Interviewer: How does an antibody cover a surface where oily side chains lie among charges of both signs? That is the problem at this site on a bacterial antibiotic biosynthesis monooxygenase.

The target is: MVIQYVRYKIEKEDAEKFIAAHRKASEELDNSEVCLGHELTQCEEDPERFILRIEWSSVEDHMNGFRKSVQFRKVFEQIGFFLDAVEEMNHYHLTDIASRRAKGNDIPLSGV

The starting heavy and light variable domains are: VH: EVQLQQSGAELVKPGASVKLSCTASGFDKDIEKIHWVKQRPEQGLEWIGRIQFDNGLTKYDPKFQGKATITADTSSNTAYLQLSSLTSEDTAVYYCARDVPFDYWGQGTTLTVSS VL: DIVLTQSQKFMSTSVGDRVSVTCKASQNVVYLLAWYQQKPGQSPKALIYSADIRYSGVPDRFTGSGSGTDFTLTISNVQSEDLAEYFCQQWFRRPTTFGGGTKLEIK

Co-folded model of the target and the binder:
Amino acid sequence: MVIQYVRYKIEKEDAEKFIAAHRKASEELDNSEVCLGHELTQCEEDPERFILRIEWSSVEDHMNGFRKSVQFRKVFEQIGFFLDAVEEMNHYHLTDIASRRAKGNDIPLSGV
Amino acid sequence: EVQLQQSGAELVKPGASVKLSCTASGFDKDIEKIHWVKQRPEQGLEWIGRIQFDNGLTKYDPKFQGKATITADTSSNTAYLQLSSLTSEDTAVYYCARDVPFDYWGQGTTLTVSS
Amino acid sequence: DIVLTQSQKFMSTSVGDRVSVTCKASQNVVYLLAWYQQKPGQSPKALIYSADIRYSGVPDRFTGSGSGTDFTLTISNVQSEDLAEYFCQQWFRRPTTFGGGTKLEIK
């Protein structure tokens, strides 16, 4: 598994159109077996900045699988108009430095 | 027929201004962005800038700040490139193009600046 | 600005040959690289986007490859109508920039 981070600077006037376009693109990501997850986040300190985080099964599956698919063409049709707003787009391999606090099943918040 | 139709060739004197046009027709979606590209023999292709039709926002290569002004008329699906204070360096073919990467190009407008 | 270098300005080949046009970026552009064909007296025509994806109607003898900084357009089974200049373009960062071009001559 690899993580792709795409960093955008989206002008305020385009923000609603960008989010709407990404929502449509996310449907095509959901239809891909090699896309293990995705999320779009907006920067709290600078609302014009967004990060798209996509988990791919491998760089190969993204670059030679998904990018060659009909799903990719549909994603490109929705978000291609914003690609000149990309500041960064790279694949990242997880190091062994990671931690996730599990939310236990049925653990009450009032367990104090 | 999908096309970007550009205005005709221009022959102008140094120091003048010129306004070139690019009209989109036949697209099944409204045009969102039109880009302008300059081509000179031996210097190749240079991006000038672009305009976004729905809000009039422009972006320019810094080299063309003050030289180029891009405008649009959304009612006619037409973008304009105005070039000011013309010199011999402005002699070129000017293309309009849709989106990035440029999937459709206009036929080009030859501008000749000659004294 | 990201500089795109096409190291060969001129290439000569024969019908049926395989030829490769190279493009090197001064910075990582990931896969945001396009290829254009410009025949004499014509406007550019889009061939390849996203490094290796052909536009509709482009013959399959045109193949793009590469990522990061090193990119190649390969023309297999060269035809006489492939006489043109070929340009790369990056659209990763503004301003979008073009390579200097490679003129392909057919013997």
């Amino acid at each position: 598994m690899v993580i792709q981070y795409v960093r955008y600077k989206i002008e305020k006037e385009d923000a609603e159109k960008f989010i709407a376009a990404h929502r449509k693109a996310s449907e095509e990501l959901d239809n891909s077996e090699v896309c293990l997850g995705h999320e779009l986040t907006q920067c709290e300190e600078d609302p014009e900045r967004f990060i798209l985080r996509i988990e791919w099964s491998s760089v190969e599956d993204h670059m030679n699988g998904f990018r060659k698919s009909v799903q990719f063409r549909k994603v490109f049709e929705q978000i291609g108009f914003f690609l000149d707003a990309v500041e960064e787009m790279n694949h990242y391999h997880l190091t062994d430095i990671a931690s996730r606090r599990a939310k236990g099943n049925d653990i009450p918040l009032s367990g104090v | 027929e999908v096309q970007l139709q550009q205005s005709g060739a221009e022959l102008v004197k140094p120091g003048a201004s010129v306004k070139l046009s690019c009209t989109a027709s036949g697209f099944d979606k409204d045009i969102e962005k039109i880009h302008w590209v300059k081509q000179r023999p031996e210097q190749g292709l240079e991006w000038i800038g672009r305009i976004q039709f729905d809000n009039g926002l422009t972006k320019y290569d810094p080299k063309f700040q003050g030289k180029a002004t891009i405008t649009a008329d959304t009612s006619s699906n037409t973008a304009y490139l105005q070039l000011s204070s013309l010199t011999s360096e402005d002699t070129a073919v000017y293309y309009c193009a849709r989106d990035v990467p440029f999937d459709y190009w206009g036929q080009g407008t030859t501008l000749t600046v000659s004294s | 600005d990201i500089v795109l270098t096409q190291s060969q300005k001129f290439m000569s080949t024969s019908v049926g040959d395989r030829v490769s046009v190279t493009c090197k970026a001064s910075q990582n552009v990931v896969y945001l690289l396009a290829w254009y064909q410009q025949k004499p007296g014509q406007s550019p025509k889009a061939l390849i986007y996203s490094a290796d994806i052909r536009y509709s109607g482009v013959p399959d003898r045109f193949t793009g490859s590469g990522s990061g900084t090193d990119f190649t357009l390969t023309i297999s089974n060269v035809q006489s109508e492939d006489l043109a200049e070929y340009f790369c373009q990056q659209w990763f960062r503004r301003p979008t920039t073009f390579g200097g071009g490679t003129k392909l001559e057919i013997k």

Designer: It needs nonpolar contact without stranding those charges. Every structure and binding change here is computed, not measured. Numbering runs sequentially along each chain.

Interviewer: Take heavy p.Leu57Ala with light p.Tyr31Thr. The leucine rests on target Glu11 and Glu13, the tyrosine on target Met63, Arg67 and Met89. Would this swap improve predicted binding?

Designer: No, it is a setback, with no reliable pose. Both mutations shorten side chains, so lost packing is a plausible cause.

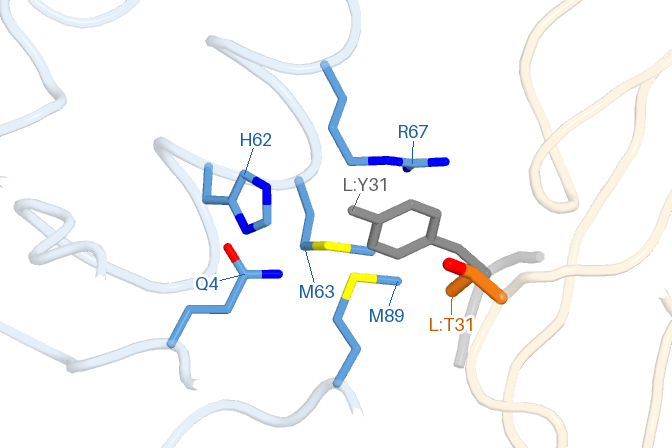
Light p.Tyr31Thr near target Met63, Arg67 and Met89, with the old side chain gray, the new one orange and target residues blue. Throughout, dashed lines are the polar contacts of just the one model drawn; a bond that most other predictions lack is treated as absent in the text.

Interviewer: Next come light p.Leu32Val and p.Arg93Tyr. The leucine grazes target Met89, and the arginine hydrogen-bonds to target Glu87's backbone. True or false: predicted binding weakens.

Designer: True, greatly. The placement becomes uncertain, so contacts cannot say which mutation is responsible.

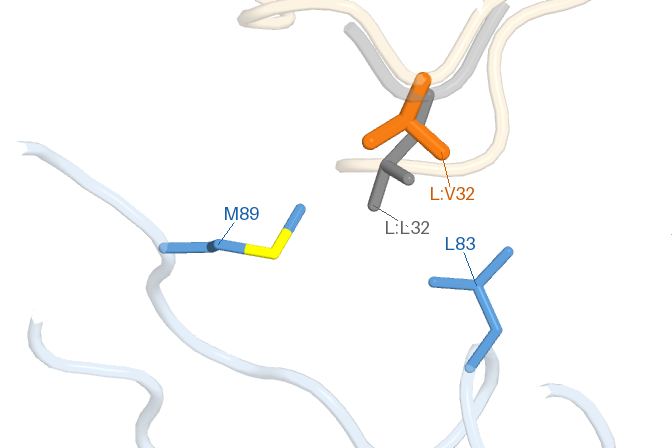
Light p.Leu32Val near target Leu83 and Met89.

Interviewer: Consider light p.Tyr31Lys with p.Ile53Ser, in the first and second light loops. The tyrosine covers target Met63, Arg67 and Met89, and the isoleucine meets target Phe72. Which way does predicted binding move?

Designer: Sharply downward, without a dependable pose. Both mutations remove nonpolar surface, and lysine may also repel target Arg67.

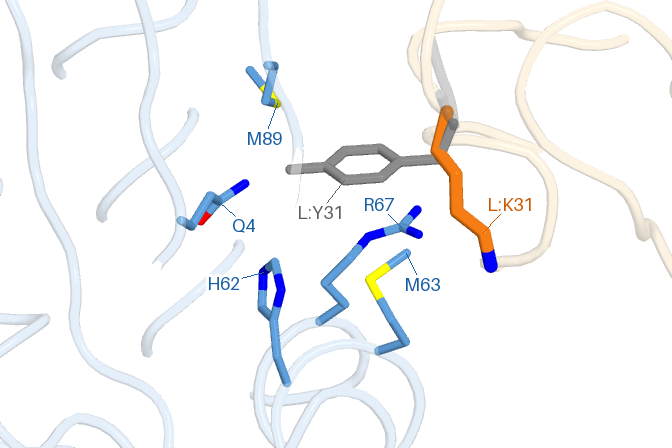
Light p.Tyr31Lys near target Met63, Arg67 and Met89.

Interviewer: Heavy p.Leu57Ile comes with light p.Val30Ala. The leucine touches target Glu11 and Glu13, the valine target Met89. Tell me if this compromises predicted binding.

Designer: It strengthens it, and this candidate becomes the current lead. Both positions keep their partners, and light Asn28 gains a hydrogen bond to target Asn90. The smaller alanine may let its loop settle closer, though either mutation could contribute.

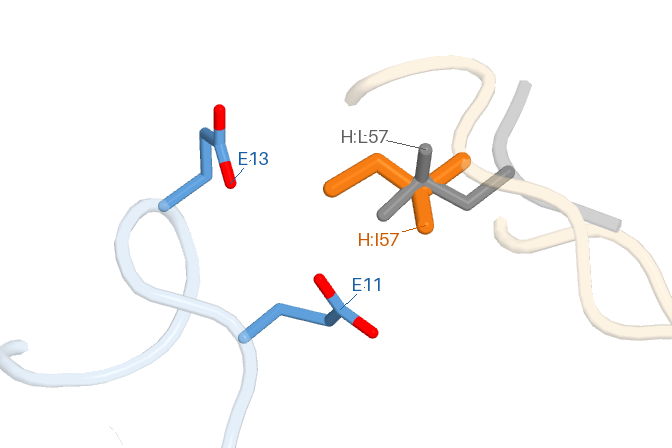
Heavy p.Leu57Ile beside target Glu11 and Glu13.

Interviewer: Now heavy p.Ile31Leu and p.Glu32Tyr, plus light p.Ile53Phe. Heavy Ile31 has no steady partner, heavy Glu32 lies against target Phe81, and light Ile53 against target Phe72. Would they improve on the current lead?

Designer: No, the prediction is a lateral change, so they are left behind. The leucine reaches target Lys17 and Phe81, and the phenylalanine adds target Arg67, but the tyrosine only brushes target Phe81. Gains and losses may cancel.

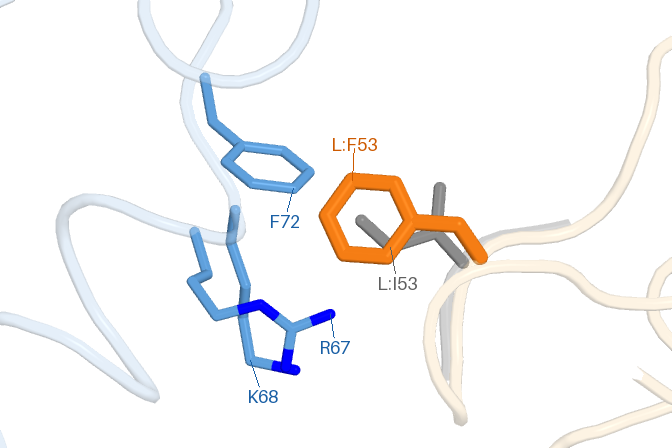
Light p.Ile53Phe near target Arg67, Lys68 and Phe72.

Interviewer: Take light p.Leu32Phe and p.Asp52Tyr. The leucine sits against target Met89, while the aspartate forms salt bridges with target Arg67 and Lys68. True or false: this candidate is predicted to bind less tightly.

Designer: True, much less, and no convincing pose emerges. Tyrosine cannot supply the negative charge those basic residues probably need, and phenylalanine may fit poorly.

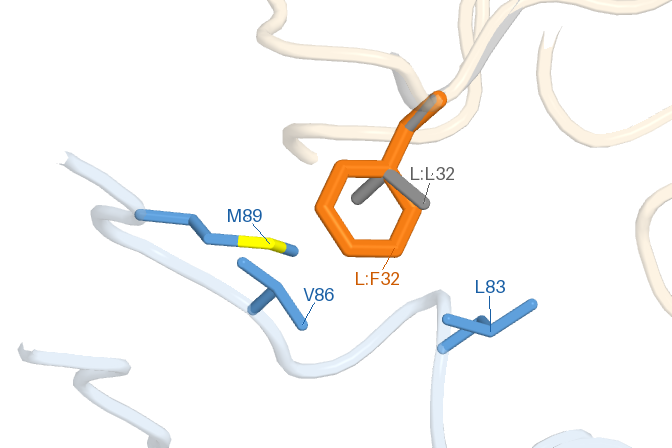
Light p.Leu32Phe, overlaid on the earlier pose, near target Leu83, Val86 and Met89.

Interviewer: Heavy p.Ile31Leu returns with heavy p.Pro101Tyr and light p.Phe92Leu. The isoleucine lacks a stable contact, the proline meets target Phe76, and the phenylalanine spans target Val86, Glu88 and Met89. Where does predicted binding go?

Designer: Upward, and all three enter the current lead. Heavy Tyr101 touches target Phe76 and Leu83, and heavy Leu31 takes over target Phe81 from heavy Glu32. Light Leu92 keeps only target Glu88, while light Tyr31 gains target His62. Better coverage of the hydrophobic patch may explain it, but no mutation is isolated.

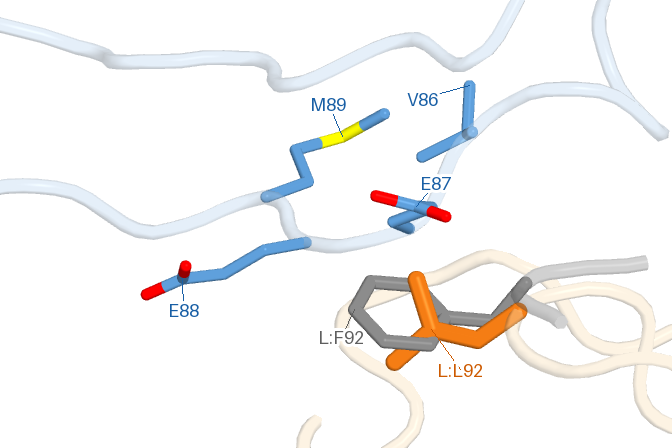
Light p.Phe92Leu near target Val86, Glu88 and Met89.

Interviewer: Consider heavy p.Asp54Arg with light p.Arg94Phe. The aspartate pairs with target Lys17 but lies near the like-charged target Asp14. The arginine hydrogen-bonds to target Asp84's backbone. Is predicted binding compromised?

Designer: Yes. Heavy Arg54 pairs with target Asp14 but now faces target Lys17, trading one repulsion for another. Light Phe94 finds no lasting partner, so the lost hydrogen bond may matter too.

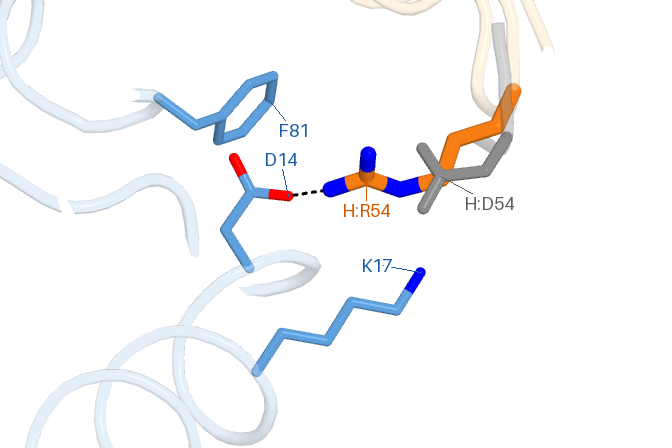
Heavy p.Asp54Arg near target Asp14 and Lys17.

Interviewer: Next are heavy p.Val100Leu and light p.Leu32Asp. The valine contacts target Phe81 and Leu83, the leucine target Leu83 and Met89. Would swapping them in help?

Designer: No, a large setback is predicted. Heavy Leu100 keeps only target Leu83, light Asp32 keeps only target Met89, and light Asn28 loses its bond to target Asn90. Putting a carboxylate among oily groups is probably costly.

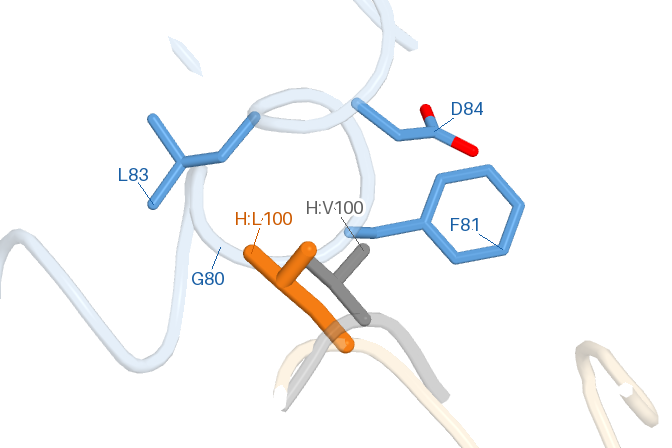
Heavy p.Val100Leu near target Phe81 and Leu83.

Interviewer: Light p.Ile53Lys and p.Arg94Asn replace residues touching target Phe72 and target Asp84's backbone, respectively. True or false: modelled binding is weaker than the current lead's.

Designer: True, far weaker, with the pose unresolved. Lysine brings positive charge toward an already basic helix, and asparagine may be too short for arginine's hydrogen bond.

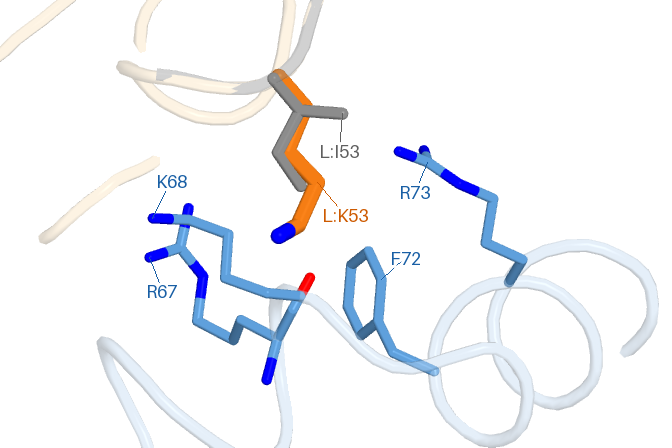
Light p.Ile53Lys, overlaid on the earlier pose, near target Arg67, Lys68, Phe72 and Arg73.

Interviewer: Now light p.Leu32Lys with p.Asp52Phe. The leucine nestles against target Leu83 and Met89, and the aspartate bridges target Arg67 and Lys68. Which way do they push predicted binding?

Designer: Steeply downward, leaving no trustworthy placement. The likely trouble is adding charge to a hydrophobic spot while removing it from a salt bridge.

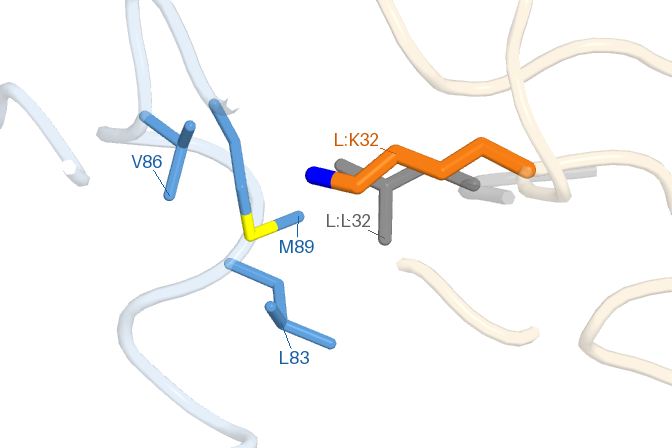
Light p.Leu32Lys near target Leu83, Val86 and Met89.

Interviewer: Combine light p.Tyr31Thr and p.Arg94Asn. The tyrosine now spans target His62, Met63, Arg67 and Met89, and the arginine bonds to target Asp84's backbone. Tell me if predicted binding suffers.

Designer: It does. Threonine retains only target Met63 and Arg67, and asparagine hardly reaches target Asp84. Both seem too short to do their predecessors' work.

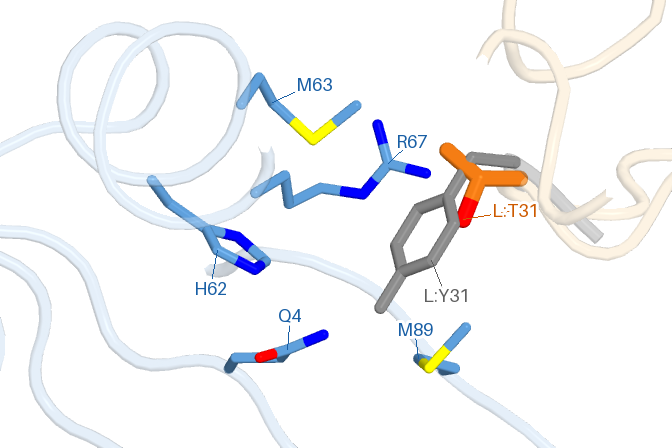
Light p.Tyr31Thr near target His62, Met63, Arg67 and Met89.

Interviewer: Take heavy p.Asp54Ile with light p.Asp52Glu and p.Ile53Val. The heavy aspartate pairs with target Lys17, the light aspartate with target Arg67 and Lys68, and the isoleucine touches target Phe72. Is this an expected improvement?

Designer: No, a major setback. Valine still meets target Phe72, but heavy Ile54 has no steady contact, and light Glu52 only skims target Met63, Arg67 and Lys68. Glutamate keeps the charge yet loses the salt bridges, suggesting that length matters too.

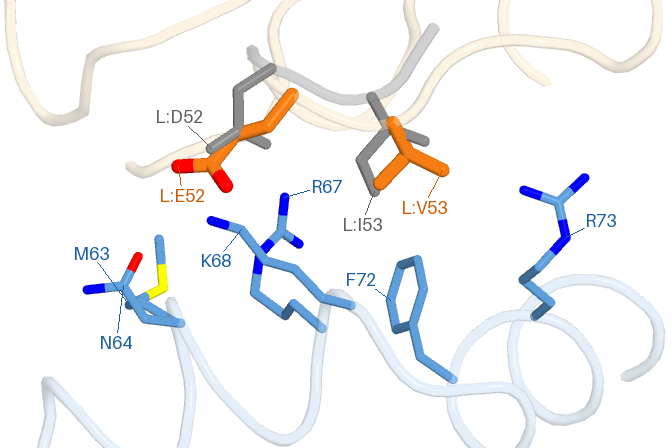
Light p.Asp52Glu and p.Ile53Val near target Arg67, Lys68 and Phe72.

Interviewer: Heavy p.Asp54Asn alters the partner of target Lys17, and light p.Ser50Asp alters a residue with a backbone hydrogen bond to target Arg67. True or false: predicted binding drops.

Designer: True. The backbone bond survives, but heavy Asn54 makes only glancing contact with target Asp14 and Lys17. The lost salt bridge may outweigh the relieved repulsion, though the light mutation could share the blame.

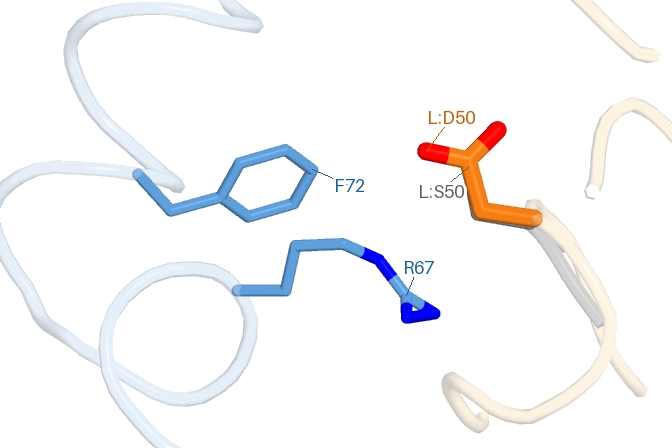
Light p.Ser50Asp near target Arg67 and Phe72.

Interviewer: Consider heavy p.Asn55Tyr and p.Val100Tyr with light p.Leu92Met. The asparagine hydrogen-bonds to target Asp14, the valine touches target Phe81 and Leu83, and the leucine meets target Glu88. Where does modelled binding head?

Designer: Downward. Heavy Tyr55 gives up the hydrogen bond to lean on target Glu13, and heavy Tyr100 leaves target Leu83 for Gly80 while keeping Phe81. Methionine preserves the old contact. The new rings apparently don't repay what is lost.

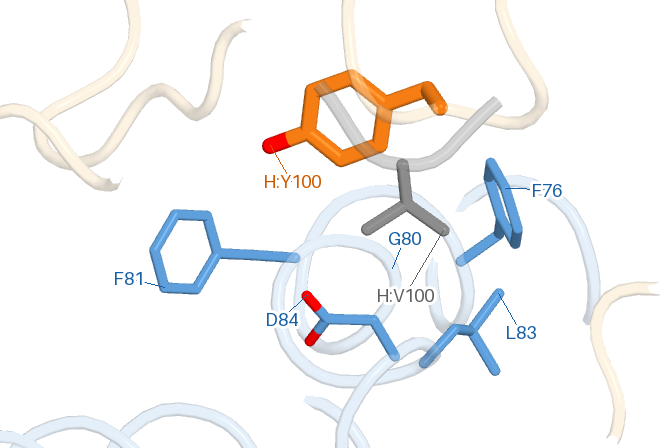
Heavy p.Val100Tyr near target Gly80, Phe81 and Leu83.

Interviewer: Light p.Arg94Asn now accompanies light p.Thr96Val. The arginine bonds to target Asp84's backbone, and the threonine has no regular partner. Does this compromise predicted binding?

Designer: Yes. Asparagine again just brushes target Asp84, and valine finds no partner either. That points toward losing the arginine, although valine could act indirectly.

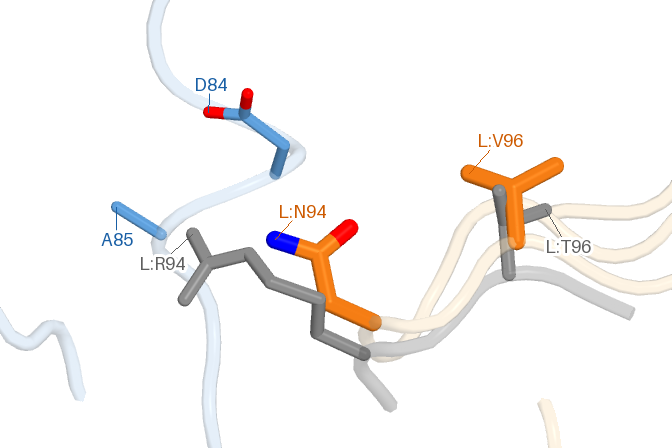
Light p.Arg94Asn and p.Thr96Val near target Asp84 and Ala85.

Interviewer: Take light p.Trp91Ile and p.Arg93Asn, in the third light loop. In the current lead, the tryptophan lies against target Asp84, and the arginine only grazes target Glu87. Would this swap improve predicted binding?

Designer: Yes, and both are kept. Isoleucine contacts target Leu83, while asparagine rests on target Ala85 and makes a backbone-to-backbone hydrogen bond with target Val86. Light Arg94 now bonds to target Glu87's backbone, and light Asn28 to target Met89's. Some packing disappears, including heavy Tyr101 on target Leu83, but the smaller pair may let the loop lie closer along the target's main chain.

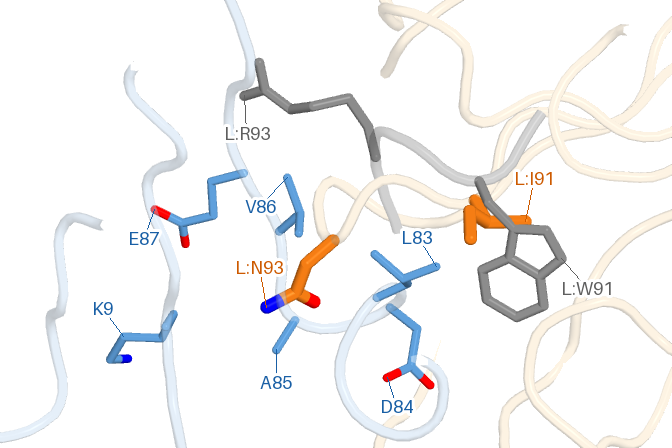
Light p.Arg93Asn and p.Trp91Ile near target Leu83, Ala85, Val86 and Glu87.

Interviewer: Which design comes out best overall?

Designer: That one, with a confidently modelled interface and far better predicted binding than the start. It carries heavy p.Ile31Leu, p.Leu57Ile and p.Pro101Tyr, and light p.Val30Ala, p.Trp91Ile, p.Phe92Leu and p.Arg93Asn.

Its sequences are: VH: EVQLQQSGAELVKPGASVKLSCTASGFDKDLEKIHWVKQRPEQGLEWIGRIQFDNGITKYDPKFQGKATITADTSSNTAYLQLSSLTSEDTAVYYCARDVYFDYWGQGTTLTVSS VL: DIVLTQSQKFMSTSVGDRVSVTCKASQNVAYLLAWYQQKPGQSPKALIYSADIRYSGVPDRFTGSGSGTDFTLTISNVQSEDLAEYFCQQILNRPTTFGGGTKLEIK

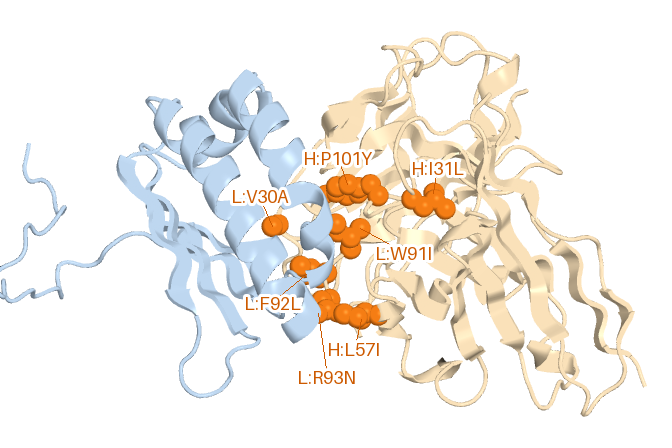
The whole final complex, with the target pale blue, the binder pale orange and side chains that differ from the start as orange spheres.

Interviewer: What does this target want from a binder?

Designer: Since mutations come in groups, individual preferences are inferences. The predictions favor nonpolar contact with target Phe72, Phe76, Phe81, Leu83, Val86 and Met89, supplied by light Ile53, Leu32, Ile91 and Leu92 and heavy Val100 and Tyr101. They also favor light Tyr31's broad ring across target Met63, Arg67 and Met89.

Around that packing, they favor aspartate at light 52 for target Arg67 and Lys68, and at heavy 54 for target Lys17. Heavy Lys33 and Arg50, never varied, pair with target Asp84, while heavy Gln52 and Asn55 hydrogen-bond to target Asp14. Compact residues at light 30, 91 and 93 appear to help the loops approach the target's backbone, with a long arginine at light 94 bonding to it.

The predictions argue against replacing either aspartate or that arginine, giving up light Tyr31's ring, putting charge at light 32 or a polar residue at light 53, and enlarging heavy Val100.